Side-chain swaps in a nanobody against a MerR family regulator

The target is a bacterial MerR family transcriptional regulator.

Target sequence: MAKRIDPERPVYPIGVVAELTGIKPQTLRIYEENGLITPSRSSKNRRLYSNNDVEKIEYLYYLTQIRKVGIRGVKVILEILDQIPEEQRQRIMSAVVEKGGNHKEDGK

Starting nanobody: QVQLVESGGGLVQPGGSLRLSCAASGFTFPPFNMAWFRQAPGKEREGVSWLSGKDGSTTYVDSVKDRFTISRHNANNTVYLQMNMLKPEDTAIYYCAASTFLLVFKDEEVYDYWGQGTQVTVSS

Backbone model:
Amino acid sequence: MAKRIDPERPVYPIGVVAELTGIKPQTLRIYEENGLITPSRSSKNRRLYSNNDVEKIEYLYYLTQIRKVGIRGVKVILEILDQIPEEQRQRIMSAVVEKGGNHKEDGK
Amino acid sequence: QVQLVESGGGLVQPGGSLRLSCAASGFTFPPFNMAWFRQAPGKEREGVSWLSGKDGSTTYVDSVKDRFTISRHNANNTVYLQMNMLKPEDTAIYYCAASTFLLVFKDEEVYDYWGQGTQVTVSS
Repeated sequence: MAKRIDPERPVYPIGVVAELTGIKPQTLRIYEENGLITPSRSSKNRRLYSNNDVEKIEYLYYLTQIRKVGIRGVKVILEILDQIPEEQRQRIMSAVVEKGGNHKEDGK
Repeated sequence: QVQLVESGGGLVQPGGSLRLSCAASGFTFPPFNMAWFRQAPGKEREGVSWLSGKDGSTTYVDSVKDRFTISRHNANNTVYLQMNMLKPEDTAIYYCAASTFLLVFKDEEVYDYWGQGTQVTVSS
């Protein structure tokens, strides 16, 4: 039976993350180079990502590639998220843009 | 590799019910996030319901809340959309979609795998 993995445990090499997410390794490296994510390193100095890292990477991809937010804007968003309790942060990170909108409660 | 096949569409009278099925195959990392989208004639495709692969939580667009239920049967790798109290405005082609992301996004652009769609027509 599969064991539950600690969401903070760094277990995924970059190639597995790329396969799992469809995000190219070069994009993952660009996020690291810009300080948006800091993966752990194995004893052989290979990048290892946790489940929490993968979720963050997915949010970074959403912001940069779907929402077209530049790197500086992403850094501001991440600084704001760091000030928010984890449960609320998770809800915000699952943000959704619906085509056609949520008409009933899509007020401002 | 990954294939999604919808079935269960058809013609139904207002107030009726249908259950759509989405048979999924070829996934390497179970479970995937699954979603239903629909496209009515002359309109843009819109999200209907989302099911998290991570924890099984479900989300619905307000117009179908309390009428539609998304569910998953892991034993047969099938996702269902139970549609009750159907209205003419529910008439659309319904698409099953899947994403390998751990986070659930409602935006269709994050869904890489799509079925061919099944027609649902609600009419007298």

Nothing here is measured at the bench; every structure and every change in binding is a computed prediction.

1. Problem: True or false: a nanobody with Thr100Tyr and Leu103Phe in its CDR3 loop would outperform the starting design, our first template. Solution: False, it is predicted to bind far more weakly. In the template, Thr100 hydrogen-bonds to the backbone of target Leu20, and Leu103 rests against target Glu55 and Met93. The variant has no reliable modelled pose, so crowding by the new rings is only a guess.

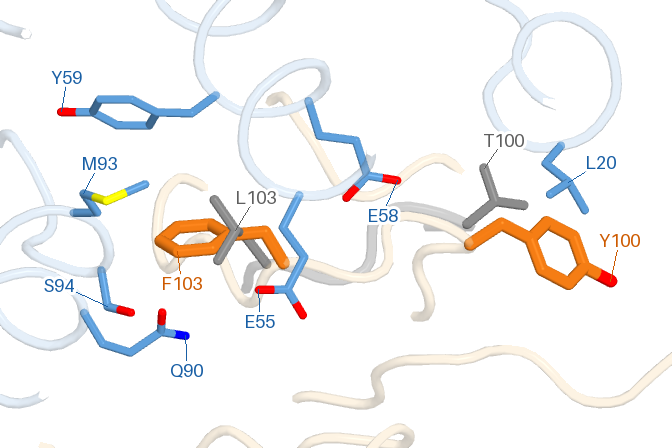
Thr100Tyr and Leu103Phe near target Leu20, Glu55 and Glu58, with old side chains gray, new ones orange and target residues blue. In every panel, a dashed line is a polar contact in that particular model; the text goes by what most predictions agree on, which may be fewer bonds.

2. Problem: With Leu103Ile and Lys106Arg in CDR3, is binding tightened or loosened? Solution: Tightened, by the look of the prediction. Ile103 keeps leucine's contact with target Glu55 and its backbone hydrogen bond to Glu58, while trading Met93 for Tyr59. Arg106 still lies against target Glu98 but loses lysine's salt bridge. The pose shifts, and binder Asp107 gains a hydrogen bond to target Tyr62 and contact with Gly100. Isoleucine's branching may fit this helix better, though neither swap is tested alone. Both enter the template.

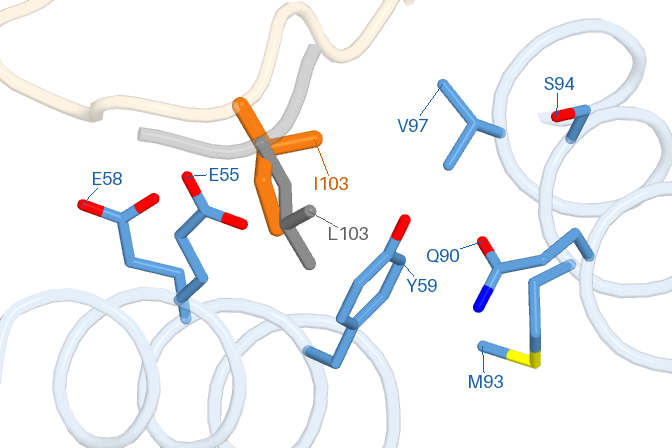
Leu103Ile among target Glu55, Glu58, Tyr59 and Met93.

3. Problem: What verdict would you give Ile103Thr with Phe105Leu, both in CDR3? Solution: Unfavourable; predicted binding falls sharply. Thr103 adds a hydrogen bond to target Glu58 but gives up the packing against Glu55 and Tyr59. Where Phe105 touches target Glu58, Tyr59, Tyr62 and Val97, leucine meets only Tyr62 and Ser94, and the nanobody shifts. A new polar bond seems poor compensation for so much lost packing.

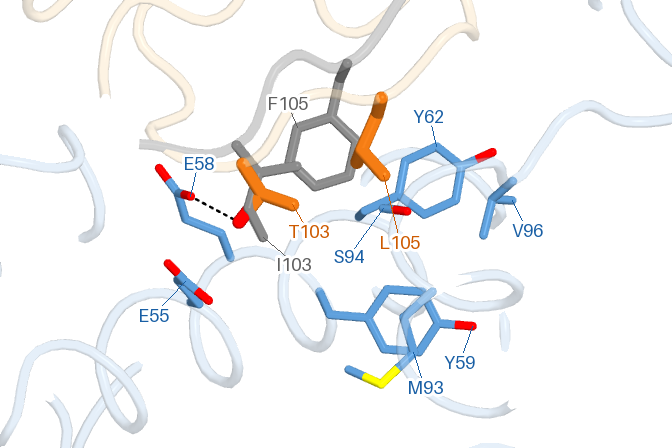
Ile103Thr and Phe105Leu beside target Glu55, Glu58, Tyr59 and Tyr62.

4. Problem: Does Ile103Trp with Phe105Ile leave binding unchanged? Solution: No, computed binding drops a long way. In the template, Ile103 and Phe105 both lean on target Tyr59. Enlarging one while removing the other's ring may spoil that shared fit, but the variant cannot be placed with enough certainty to tell.

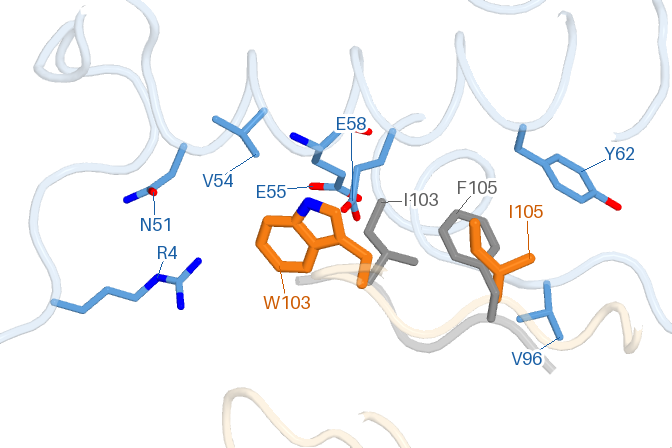
Ile103Trp and Phe105Ile with target Glu55, Glu58 and Tyr62.

5. Problem: True or false: the CDR3 swaps Phe105Pro and Asp107Pro would beat the template. Solution: False, the variant is expected to fall far short. It gives up the Phe105 ring and the Asp107 side chain, which hydrogen-bonds to target Tyr62 and His103. Proline also restricts the backbone and could reshape the loop, although no trustworthy pose emerges to show this.

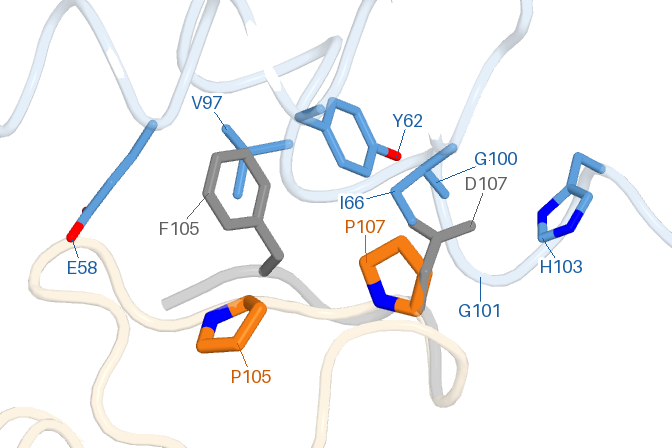
Phe105Pro and Asp107Pro, laid onto the template's pose, near target Tyr62, Ile66 and His103.

6. Problem: Do Leu102Met and Asp107Glu in CDR3 tighten or loosen binding? Solution: They loosen it greatly, according to the model. Met102 keeps leucine's contacts with target Val54, Glu55 and Glu58 and adds Asn51. Glu107 touches only target Ile66, losing the hydrogen bonds to Tyr62 and His103. Binder Ile103 and Phe105 also lose target Tyr59, so the cost may extend to residues that are not swapped.

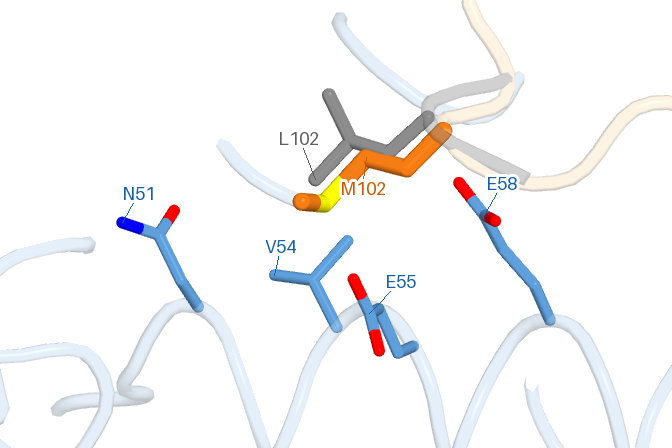
Leu102Met against target Asn51, Val54, Glu55 and Glu58.

7. Problem: What is your verdict on Phe105Tyr with Glu109Gln, further along CDR3? Solution: Unfavourable; modelled binding goes down. Gln109 touches target Ile66 as glutamate does. Tyr105 keeps target Tyr59 and Tyr62 but loses Glu58 and Val97, and in the shifted pose binder Thr100, Phe101 and Leu102 also lose contacts. Perhaps the added hydroxyl is hard to accommodate where the plain ring sits.

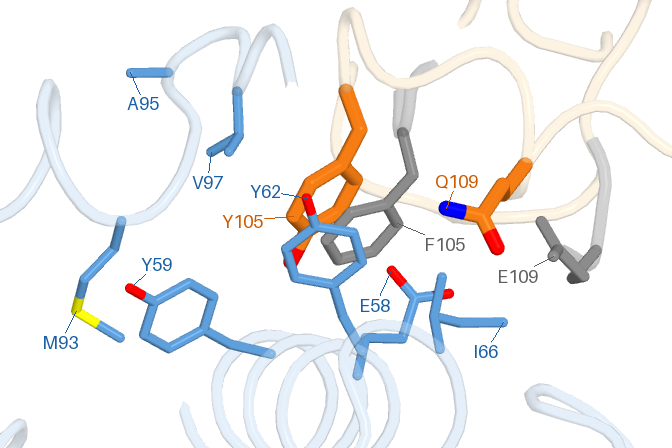
Phe105Tyr and Glu109Gln near target Tyr59, Tyr62, Ile66 and Val97.

8. Problem: Is binding unchanged by Ile103Leu with Asp107Trp? Solution: No, it is predicted to be much weaker. Leu103 restores the starting residue, while Trp107 puts a bulky ring where a small acid bonds to target Tyr62 and His103. The variant finds no dependable pose. Tryptophan is the likelier cause, since the starting design docks with leucine, but the swaps are not separated.

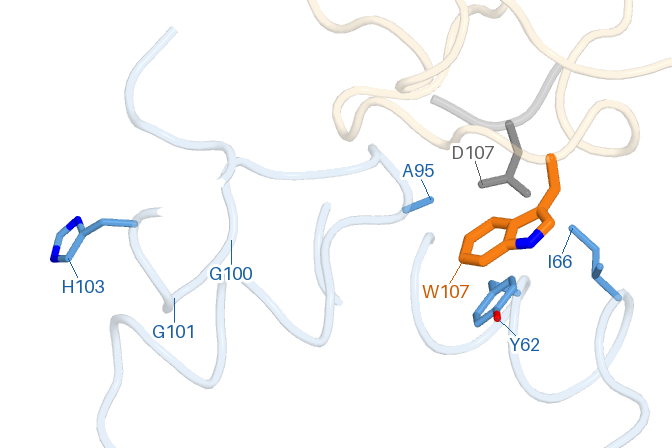
Asp107Trp beside target Tyr62, Ile66 and His103.

9. Problem: True or false: Leu102Arg with Val110Met, both in CDR3, would outperform the template. Solution: False, it underperforms in the prediction. Arg102 adds a hydrogen bond to target Asn51, and Met110 reaches target Tyr61 and Tyr62 as well as valine's partner, Ile66. However, the nanobody moves: Thr100 loses its bond to target Leu20, and Phe105 leaves target Tyr59 and Val97. Those losses appear to outweigh the local gains.

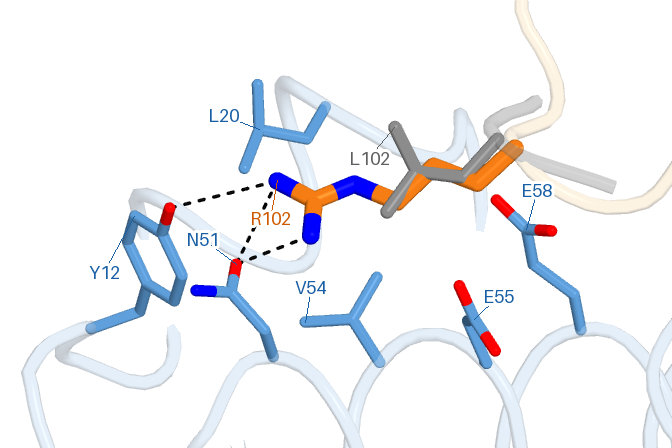
Leu102Arg with target Asn51, Val54, Glu55 and Glu58.

10. Problem: With Phe101Leu and Phe105Ile in CDR3, is binding tighter or looser? Solution: Far looser, as computed. Phe101 spans target Thr21, Glu58 and Tyr61, whereas leucine keeps only Glu58. Ile105 keeps only target Tyr62. The pose changes, bringing binder Arg106 to target Ala95 and Val96 in place of Glu98. The smaller side chains probably cannot cover this tyrosine-rich surface as the flat rings do.

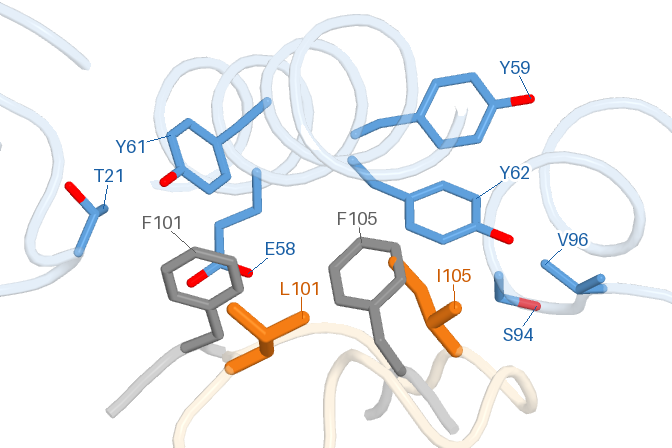
Phe101Leu and Phe105Ile among target Thr21, Glu58, Tyr61 and Tyr62.

11. Problem: How would you judge Thr100Tyr with Phe101Leu? Solution: Unfavourably; expected binding declines. Tyr100 loses threonine's hydrogen bond to the target backbone and only grazes Leu20 and Glu58 there. Leu101 holds target Thr21 and Glu58 but no longer reaches Tyr61. Either the missing bond or the missing aromatic contact could account for the decline.

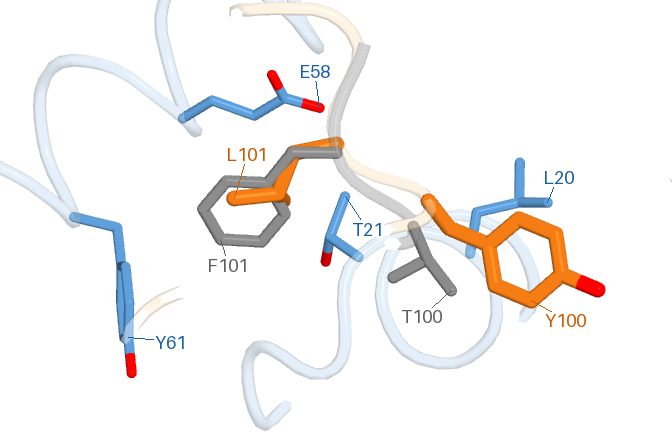
Thr100Tyr and Phe101Leu near target Leu20, Thr21, Glu58 and Tyr61.

12. Problem: Do Phe105Gly and Val110Thr leave binding where it is? Solution: No, predicted binding falls steeply. Glycine removes the side chain that lies against target Tyr59, Tyr62 and Val97, and threonine brings a hydroxyl to the position beside target Ile66. Lost nonpolar surface and a floppier loop are plausible causes, but there is no credible pose to check them against.

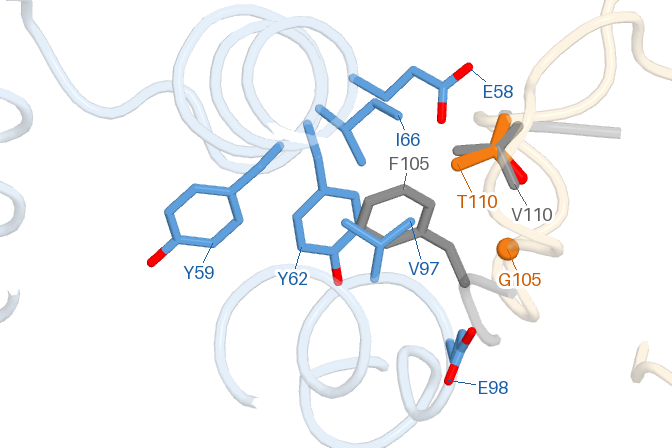
Phe105Gly and Val110Thr with target Tyr59, Tyr62, Ile66 and Val97.

13. Problem: True or false: Ile103Tyr with Asp107Tyr would bind better than the template. Solution: False, it is modelled to bind far worse. Large rings replace both the compact Ile103, next to target Glu55 and Tyr59, and the short Asp107, next to target Tyr62 and Gly100. They may not fit, though the variant's placement is too uncertain to say.

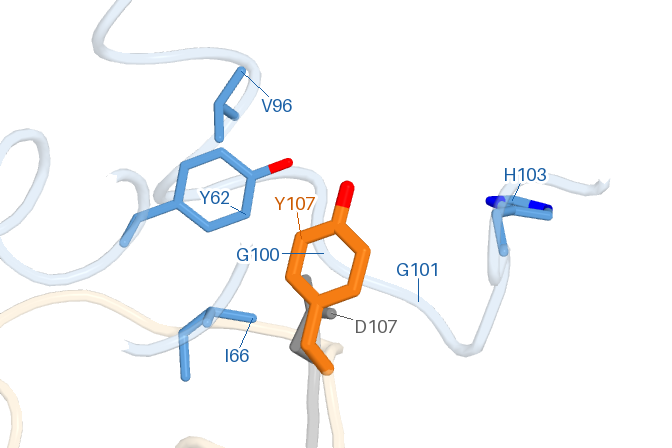
Asp107Tyr near target Tyr62, Ile66, Gly100 and His103.

14. Problem: Is binding tightened or loosened by Phe105Ile with Glu109Phe? Solution: Loosened, the prediction suggests. Ile105 again retains only target Tyr62, and Phe109 merely brushes target Ile66, where glutamate rests against it. As the nanobody shifts, Thr100, Phe101 and Leu102 lose their respective contacts with target Leu20, Thr21 and Val54. This echoes variant 7 and hints that Phe105 helps position the whole loop.

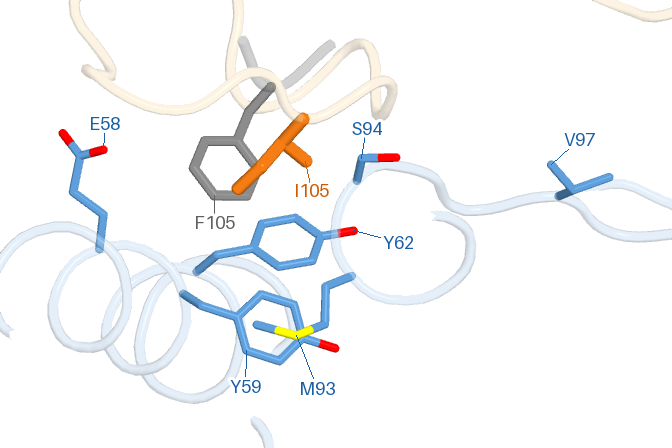
Phe105Ile beside target Glu58, Tyr59, Tyr62 and Val97.

15. Problem: What verdict fits Gly53Leu in CDR2 together with Asp107Tyr? Solution: Strongly unfavourable; computed binding goes far down. Binder Gly53 has no lasting contact with the target, so leucine might act through the shape of CDR2. Tyr107 removes the acid that bonds to target Tyr62 and His103. As in the other variants with an aromatic residue at 107, no convincing pose is found.

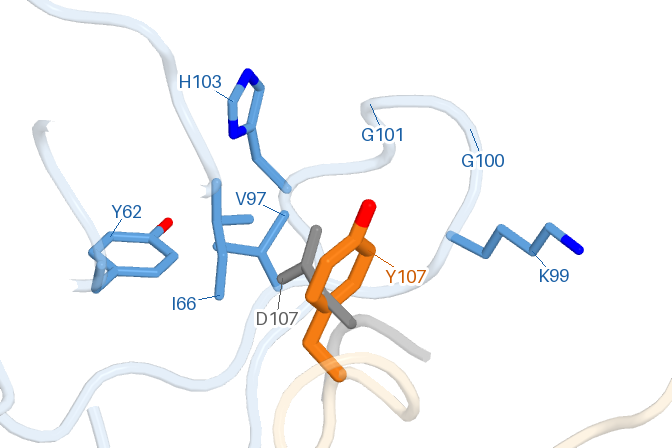
Asp107Tyr with target Tyr62, Ile66, Lys99 and His103.

16. Problem: Does Thr100Arg with Leu102Arg leave binding unchanged? Solution: No, predicted binding goes up. Arg100 hydrogen-bonds to the backbone of target Glu19 instead of Leu20, and lies along Leu20 and Thr21. Arg102 bonds to target Asn51 and keeps Val54 and Glu58, though not Glu55. Meanwhile, binder Lys54 loses its salt bridge to target Glu55, and Asp107 loses its hold on target Tyr62. Arginine's long stem and positive, hydrogen-bonding tip plausibly suit this acidic area. Arg102 also appears in the weaker variant 9, so it is no guarantee of improvement. Both swaps join the template.

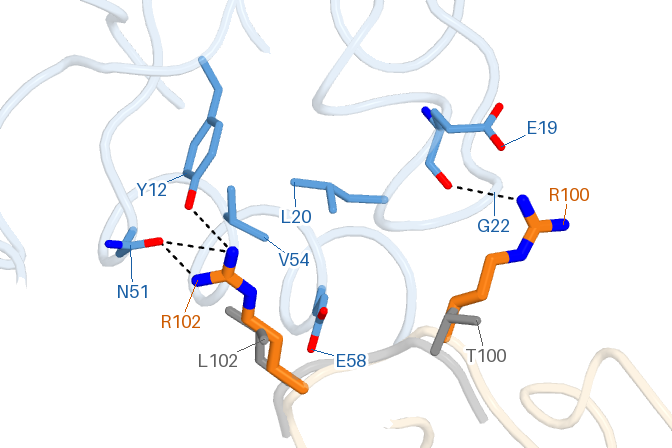
Thr100Arg and Leu102Arg among target Glu19, Leu20, Asn51 and Glu58.

17. Problem: True or false: Asp107Thr with Glu109Thr would outperform the new template. Solution: False, it is expected to underperform by a wide margin. Thr107 keeps target Ile66 but loses Gly100, and Thr109 hardly reaches Ile66, glutamate's partner on the target. These modest changes do not explain so large a drop. Removing two negative charges from the loop may contribute.

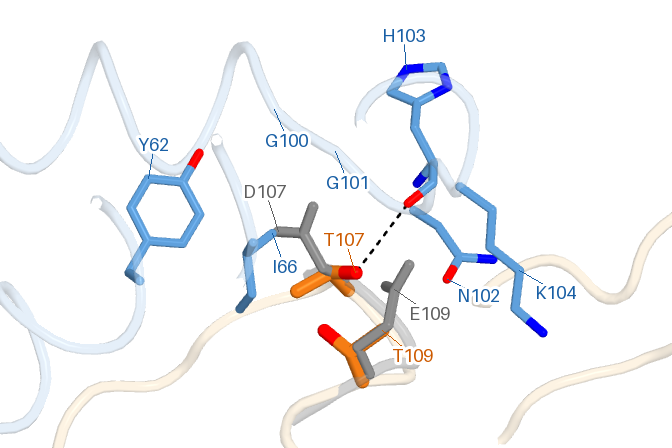
Asp107Thr and Glu109Thr near target Ile66, Gly100, His103 and Lys104.

18. Problem: With Phe29Ile in CDR1 and Asp107Glu, is binding tightened or loosened? Solution: Seemingly neither; the prediction is about level, and the template stays. Binder Phe29 touches target Glu19 and Leu20 in the starting design, but it has no stable contact in this template, and isoleucine makes none either. Glu107 keeps the charge and the contact with target Ile66, exchanging Gly100 for Tyr62. The same swap fares badly alongside Leu102Met in variant 6, so its surroundings or its partner swap probably matter.

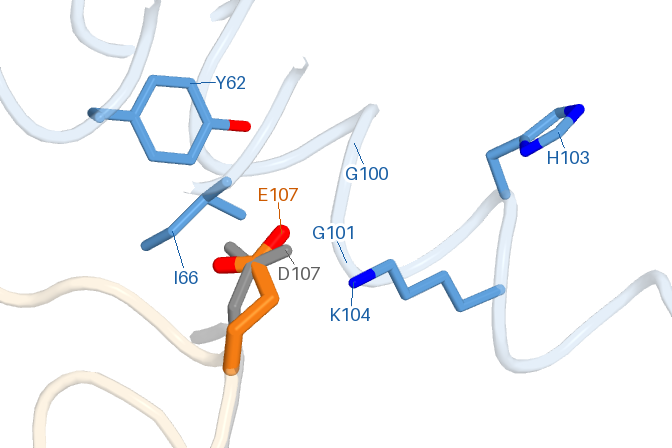
Asp107Glu beside target Tyr62, Ile66 and Gly100.

19. Problem: What verdict would you give Arg100Gln with Ile103Ala? Solution: Unfavourable; modelled binding drops heavily. Gln100 preserves the bond to the backbone of target Glu19 but loses Leu20 and Thr21. Ala103 preserves its backbone bond to target Glu58 but touches Ser94 in place of Glu55, Tyr59 and Val97. The pose shifts, pulling binder Phe105 off target Glu58 and Val97, although Asp107 regains target Tyr62. Since the hydrogen bonds at both swapped positions survive, lost packing is the likely cause.

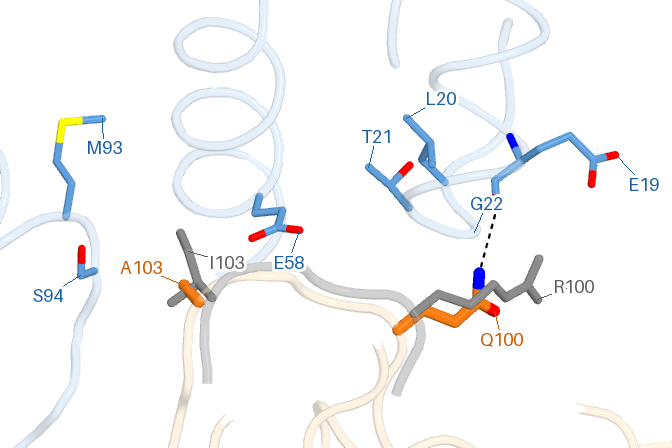
Arg100Gln and Ile103Ala with target Glu19, Leu20, Thr21 and Glu58.

The best design overall is variant 16, which carries Thr100Arg, Leu102Arg, Leu103Ile and Lys106Arg. It is predicted to bind far better than the starting nanobody, and its interface is modelled with confidence.

Final nanobody: QVQLVESGGGLVQPGGSLRLSCAASGFTFPPFNMAWFRQAPGKEREGVSWLSGKDGSTTYVDSVKDRFTISRHNANNTVYLQMNMLKPEDTAIYYCAASRFRIVFRDEEVYDYWGQGTQVTVSS

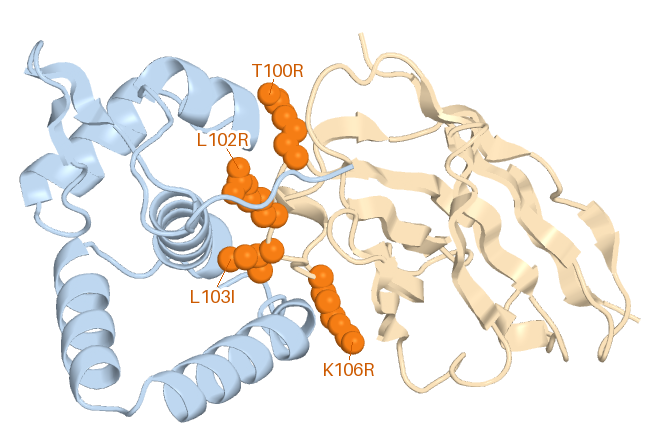
The whole final complex, with the target pale blue, the nanobody pale orange and the side chains that differ from the start as orange spheres.

What does this target want from a binder? The predictions favour a CDR3 loop laid along the target helix that carries Glu55, Glu58, Tyr59, Tyr61 and Tyr62. The loop's core is nonpolar, with Phe101, Ile103 and Phe105 supplying the packing, while the backbone at binder positions 102 and 103 hydrogen-bonds to target Glu58. Phenylalanine at 105 has the strongest support: every variant that replaces it is predicted to bind more weakly, even with tyrosine, although each also carries a second swap.

On one side of that core, the predictions favour arginines together at binder positions 100 and 102, reaching the backbone of target Glu19 and target Asn51 while packing along the way. On the other, binder Arg106, which arrives together with Ile103, rests on target Glu98. An acidic stretch follows, in which binder Asp107 and Glu109 join Val110 around target Ile66, and binder Glu108 forms a salt bridge with target Lys104. Glutamate also appears tolerable at 107 in the final setting.

In the binder, the predictions argue against aromatic rings at 100, 103 and 107, against small side chains at 103, and against giving up the rings at 101 and 105 or the acids at 107 and 109. They favour new contacts that leave the core seated, and disfavour those that come at the cost of its packing.